# Reshaping a nanobody against an abasic site processing protein

The surface this nanobody covers on its target, an abasic site processing protein, spans a short stretch of helix, a loop carrying an exposed arginine, and several strands. The binder, a single antibody domain, meets it with its three complementarity-determining regions (CDRs) and a face of its framework.

Target sequence: MCASYGLDPRFTDAELLAAADDAVLEGLRVWAEENAGETVRPTGKNLRNLNPIVVQPETAPTLEPAWWGFLVNGEPAKFPSINTRSERLQDRPGGAKTRAIVPATSWYEMQKPSRQWNEFIVDDGALFGMAAVTQRGRTTDGAWFTCYSIVMRPAPAHLVELHDRMPLLIPPSLSRDWLTAPATREIIDEAVIASDEMAARVQARPRP

Starting nanobody: EVQLVESGGGLVQAGGSLRLSCVASGIIPENALLAWYRQPPGNERDWVATIKGSFKLYADSVKGRFTVSRDNAKNTLYLQMNSLEPEDTATYYCWDVNDDIWGQGTLVTVSS

Here is the predicted structure of the unmutated complex.
């Protein structure tokens, strides 16, 4: 289960996030600087934050502030609603009716049984996109948020010894369709297959 | 505990401008995550703009017309609203996201 990721403002390569024009990239860099390079964690009772995600409500991608984790009775769930299995979306594509791309430079997972935390990066620290499904959440105070859940897929063979699941990485070639296409089994299947090219470029290292 | 008080709402003709203020009763960190939300009559409270230091984001419906800003010396968050449309009619709220503190709102009515 992915419960933390990084967005380092010093990313040197943004080619892997094709949904991001210069305005989106500048916004991400400014946000990451203001976040002081801190690890992004799920929104919760003791950590109320809104993270930038990429959506495409009109003709161009844009950033939207979003709550990591689906709400239960207007509050963050005690148990994880922060990840959604790709297999569940393949079975019930309506769960992906609205989608986003979560920009990141790394994610973190604990390897078992050693309990070693590892950092996962692409192309030596490039900016990449993780697939997400979204929904509108409403707090008990009546505010609407976009909430997101990161889509997780089975890890490929070269990563499975470190952790058996990984974020579904959206390559540049699929970014527009992921953000805008109708929610069907076919778009989910295509995303899982296309993510293999991204997964092949993932490197892992012990977390510093 | 910090309190937030919005002001600057009122009746304005379409195409007009207003500046909303949100004054904090105590110190809010420069990197605090602050937002403007609005609640149109009979509708849900929806996001308008977010600011965290120099980071600013806007809802598509207000992008290019509204500007969020902050004056640290006055401990005040602003929303400059230009080219107002009847669809902008709402009660506007400021929100300290990190501490989960809302103001009580200020009403903006845009007449055609």

Residues are numbered sequentially along each chain, not by an antibody convention. All structures and binding effects described here come from computation rather than experiment.

In the starting model, the binder's framework lies against the target's strands: its Arg45 pairs backbone to backbone with target Trp144, and its Asp46 forms a salt bridge with target Arg136. CDR2 reaches the helix around target Glu34, while CDR1 and CDR3 meet the loop from target Arg48 to Leu50. Each mutant is built on the best design so far, called the current lead, and compared with it.

## CDR2 and CDR3 at the helix and the arginine loop

The first mutant combines F55Y and W95L, and it scores far below the starting design. The binder's Phe55, in CDR2, rests on Gly27, Val30 and Trp31 of the target helix, and its Trp95, in CDR3, lies against target Phe145. Tyrosine adds a hydroxyl to a largely nonpolar contact, while leucine gives up a broad aromatic surface. Either could be costly, but the mutant has no reliable modelled pose, and the two effects cannot be separated.

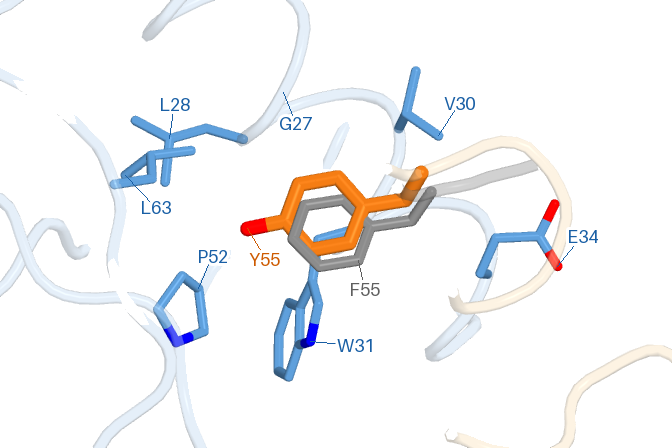
F55Y near target Gly27, Val30 and Trp31, with the old side chain in gray, the new one in orange and target residues in blue. The close-ups each come from a single predicted structure, whose polar contacts are dashed; the text follows the consensus of the predictions, so the two can differ.

N98F, in CDR3, is expected to reduce affinity sharply. The binder's Asn98 hydrogen-bonds to the backbone of target Arg48, which a phenylalanine side chain cannot do. The model no longer places the binder with confidence, suggesting that this spot needs a compact polar group.

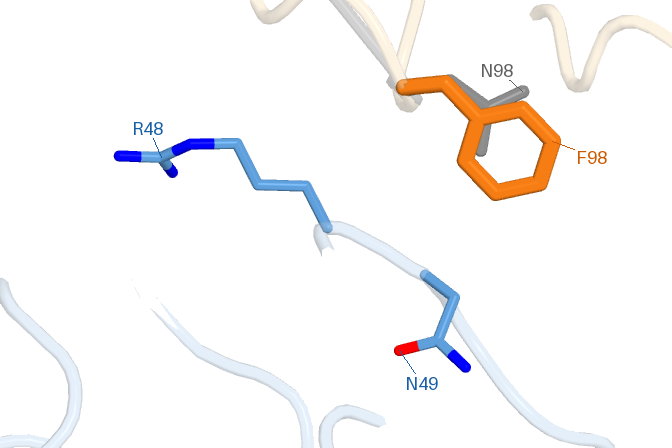
N98F laid onto the starting design's pose, beside target Arg48 and Asn49.

With G53A, the nanobody is much less likely to bind, by the model. Gly53 in CDR2 only grazes target Glu34, so its contacts do not explain the result, and no dependable pose emerges for the mutant. Glycine can adopt backbone angles that other residues resist, so the added methyl may distort the loop or simply lack room.

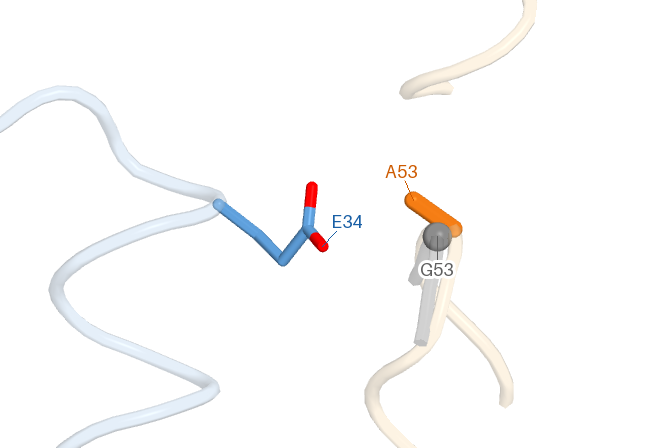
G53A next to target Glu34.

Pairing N98L with D100S is also expected to hurt badly. Leucine cannot keep the bond from binder Asn98 to the target backbone, and serine cannot keep the salt bridge from binder Asp100 to target Arg48. Serine does remove a negative charge near target Asp141, but the complex still becomes uncertain. Both substitutions alter how CDR3 meets the same arginine, and neither can be blamed alone.

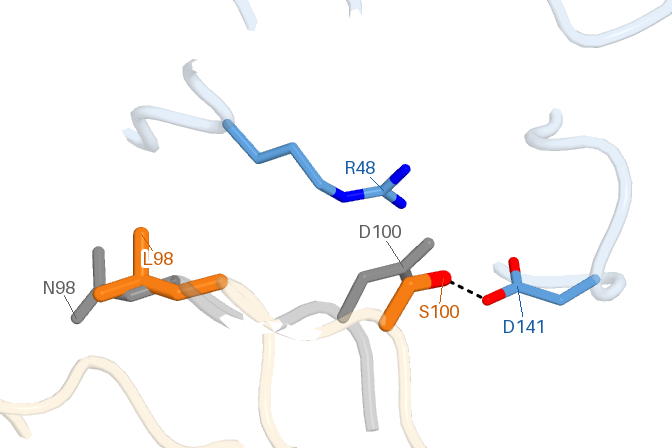
N98L and D100S with target Arg48 and Asp141.

A mutant carrying K52N and N98L falls far below the current lead. The binder's Lys52, in CDR2, lies along target Glu34, and asparagine is both shorter and uncharged. No trustworthy pose shows what replaces that contact. Losing Asn98 could be enough to explain the drop, so this says little about position 52.

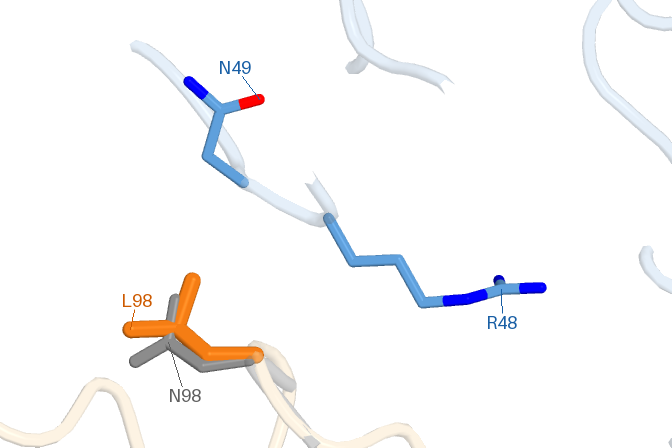
N98L superimposed on the starting pose, near target Arg48 and Asn49.

## CDR1 and the neighbouring loops

N31L together with D100W is expected to reduce affinity. The binder's Asn31, in CDR1, makes only glancing contact with target Glu34, and leucine would put a greasy group near that acid. At binder position 100, tryptophan trades the salt bridge to target Arg48 for a bulky ring. Either mismatch is plausible, though the mutant's placement is too uncertain to show one.

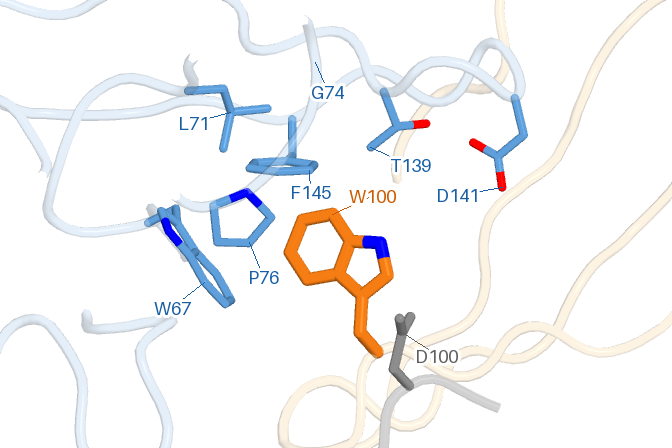
D100W with nearby target residues, including Trp67, Asp141 and Phe145.

The CDR2 substitution T50S scores below the current lead. The binder's Thr50 just brushes target Pro65, and serine keeps its hydroxyl while dropping its methyl group. The model finds no convincing pose, which may mean that even this small amount of nonpolar bulk helps seat the binder.

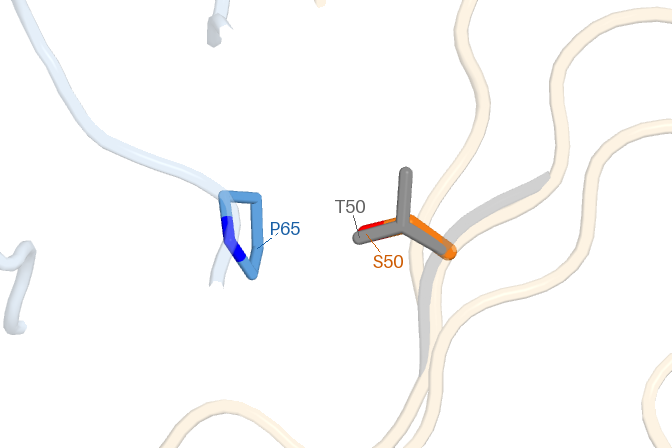
T50S laid onto the starting pose, beside target Pro65.

Combining F55W and N98D makes binding far less likely, by the model. Tryptophan asks for more space against the target helix than the binder's Phe55 does. Aspartate is about the size of binder Asn98, but lacks the amide group that can donate a hydrogen bond to the backbone of target Arg48. With two substitutions and an unresolved pose, both explanations remain tentative.

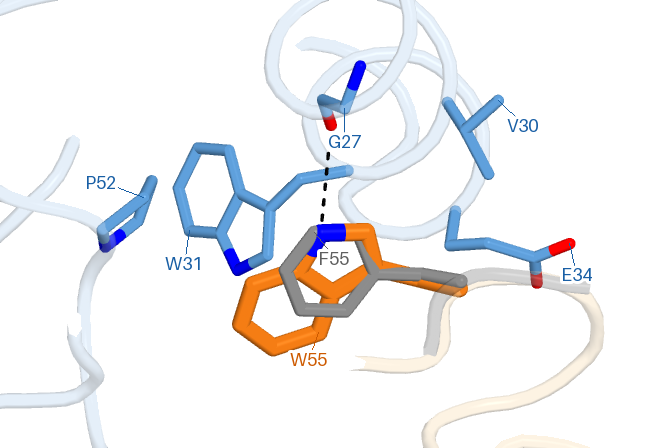
F55W near target Gly27, Val30, Trp31 and Glu34.

S54K, in CDR2, is expected to leave affinity about where it is. The binder's Ser54 hydrogen-bonds to target Glu34 through both its backbone and its side chain, and Lys54 retains only the backbone bond. No salt bridge appears despite the opposite charges, so the backbone seems to supply the useful contact. The starting design remains the current lead.

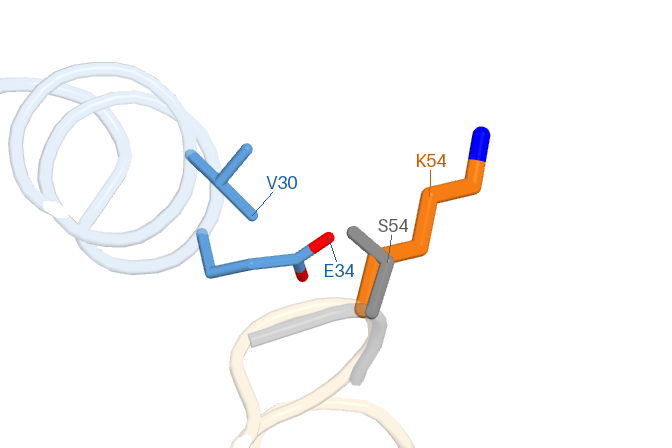
S54K with target Val30 and Glu34.

When L33Q accompanies S54K, the mutant scores above the current lead. In CDR1, Leu33 rests against target Asn49 and Leu50, whereas Gln33 keeps the contact with Leu50 and adds a hydrogen bond to its backbone. Binder Lys54 keeps its backbone bond to target Glu34 and now lies against that residue, and binder Asn98 gains a hydrogen bond to target Asn49.

Since S54K alone makes little difference, the gain probably comes from glutamine, perhaps with help from the lysine. Glutamine suits an exposed loop because it offers both a short nonpolar stem and an amide tip. Both substitutions are carried forward.

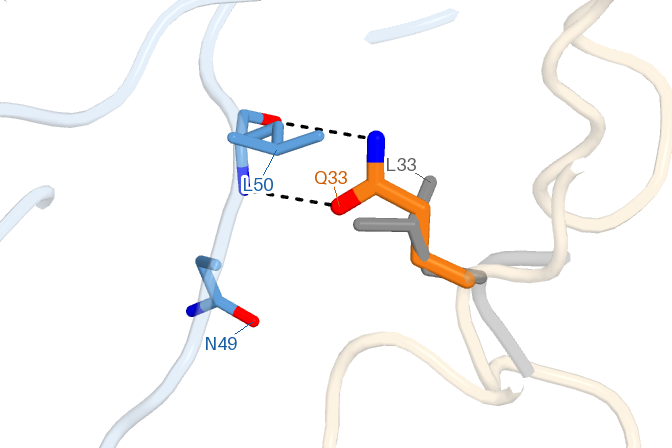
L33Q beside target Asn49 and Leu50.

## The tip of CDR2 and the charges of CDR3

F55S scores about level with the new current lead. Here the binder's Phe55 touches target Gly27 and Trp31, and Ser55 touches Val30 and Trp31 instead. Elsewhere, binder Arg45 loses contact with target Ala143, and binder Leu57 with target Glu64. The ring thus appears dispensable, although the earlier double mutants leave open whether a larger one fits. Phe55 stays.

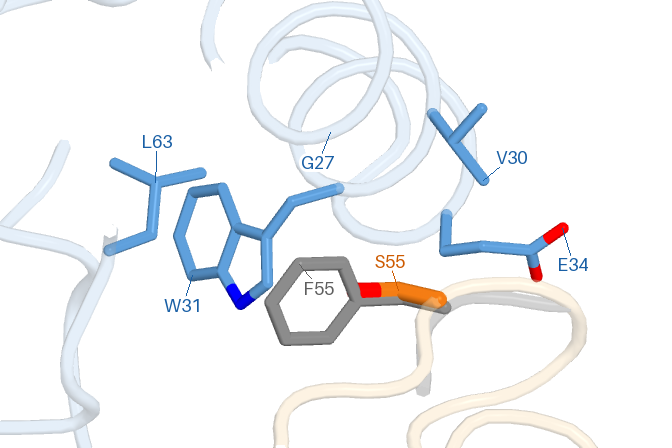
F55S by the target helix, with Gly27, Val30 and Trp31.

G53A combined with D100I is expected to hurt considerably. The binder again loses the glycine that skims target Glu34, and isoleucine cannot form the salt bridge that binder Asp100 makes with target Arg48. The pose is again unreliable. Because G53A is so damaging alone in the earlier prediction, the contribution of isoleucine is unknown.

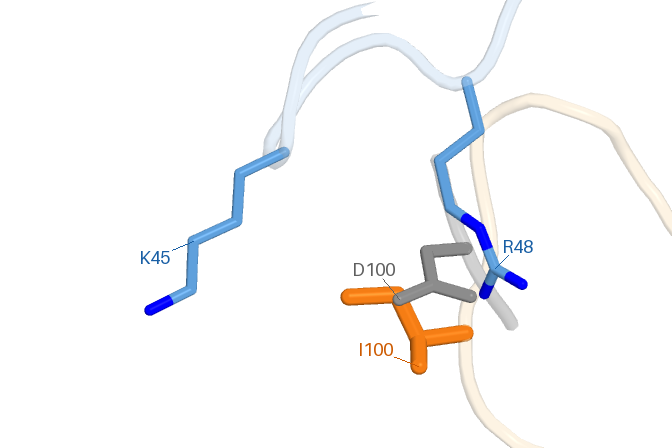
D100I near target Lys45 and Arg48.

The CDR3 pair D99N and D100N is expected to enhance affinity. Binder position 99 has no consistent target contact before or after, and Asn100 still lies against target Arg48 but gives up the salt bridge. These contacts do not account for the gain. One possibility is that shedding negative charge eases the approach to target Asp141, which sits close to binder Asp100 in the starting model. The pair joins the current lead, with the credit undivided.

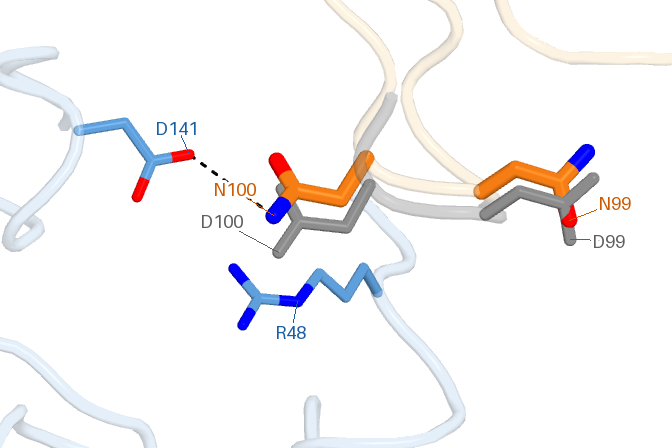
D99N and D100N with target Arg48 and Asp141.

Going on to N100T makes the nanobody less likely to bind, by the model. Where the binder's Asn100 rests against target Arg48, the shorter, branched threonine barely reaches either Arg48 or target Asp141. Both side chains are neutral and polar, so shape and reach probably matter here as well as charge. Asn100 is kept.

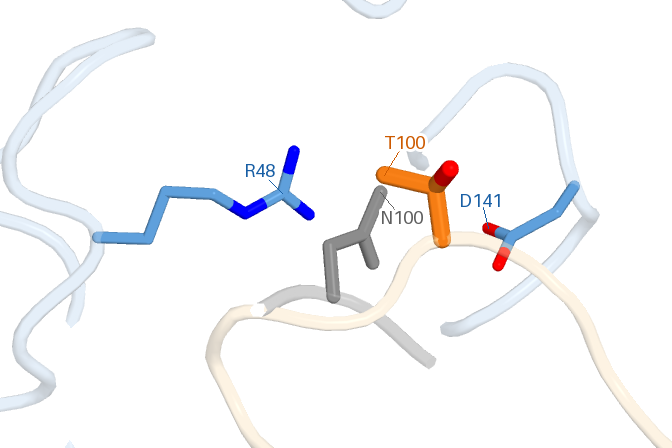
N100T near target Arg48 and Asp141.

## CDR2 along the proline-bearing strand

T50V is expected to enhance affinity greatly. Valine has nearly the shape of threonine, with a methyl in place of the hydroxyl, and it turns the binder's marginal contact with target Pro65 into real packing. This fits the earlier result with serine: across the three residues, the more nonpolar the side chain, the better the prediction. The proline ring offers a hydrocarbon surface and no hydrogen bond to reward a hydroxyl. Val50 enters the current lead.

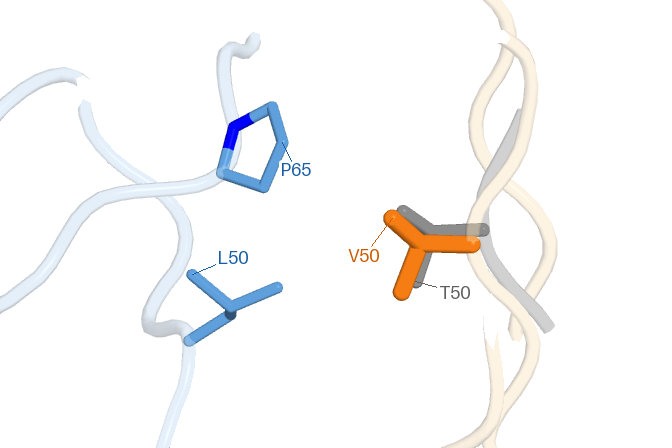
T50V with target Pro65 and Leu50.

K52T with L57I scores below that lead. The binder's Lys52 extends across target Glu34 and Asn35, while Thr52 scarcely reaches Glu34. Binder Leu57 covers target Leu63, Glu64 and Pro65, but Ile57, branched closer to the backbone, misses the proline. Each substitution gives up contact, and either or both may be responsible. Neither is kept.

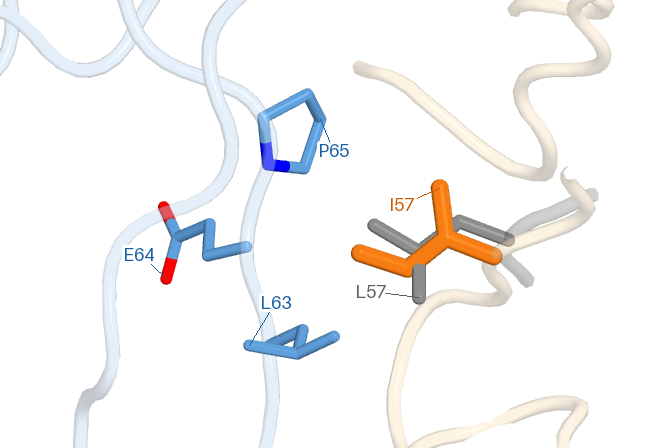
L57I against target Leu63, Glu64 and Pro65.

## The interface as a whole

The best design carries L33Q, T50V, S54K, D99N and D100N. It scores far above the starting nanobody, and its interface is predicted with confidence.

Final nanobody: EVQLVESGGGLVQAGGSLRLSCVASGIIPENAQLAWYRQPPGNERDWVAVIKGKFKLYADSVKGRFTVSRDNAKNTLYLQMNSLEPEDTATYYCWDVNNNIWGQGTLVTVSS

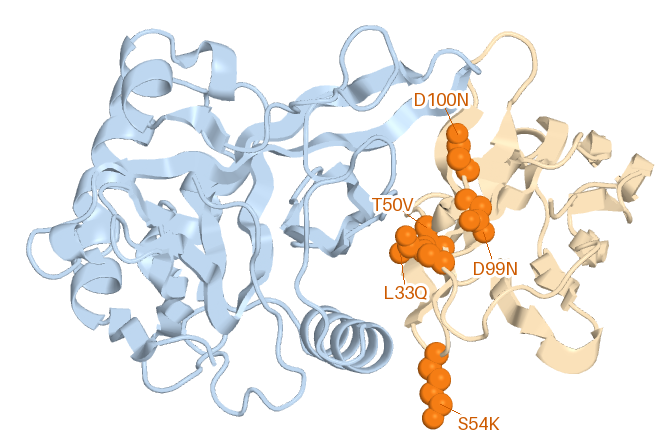
The whole final complex, with the target in pale blue, the binder in pale orange and the side chains that differ from the start as orange spheres.

In this model, the binder's framework holds the target's strands. Its Arg45 pairs with the backbone of target Gly142 and Trp144, its Asp46 meets target Arg136, and its Trp102 bonds to target Asp141. Binder Tyr37 and the CDR3 residue Trp95 cover target Phe145. No substitution tests these contacts in isolation.

The predictions favor nonpolar packing on target Pro65, with valine at binder position 50 alongside Trp47 and Leu57. At the target's Arg48 to Leu50 loop they favor neutral amides: Gln33 and Asn98 to hydrogen-bond with its backbone, and Asn100, paired with Asn99, to rest against the arginine. At the helix they favor keeping the binder's Gly53 and, less certainly, the long Lys52, while positions 54 and 55 each tolerate a quite different side chain.

The changes to avoid, by these predictions, are serine at binder position 50, added bulk at 53, threonine at 100 and nonpolar replacements for Asn98. Larger rings at 55 and leucine at 95 also call for caution, though they appear only alongside other substitutions.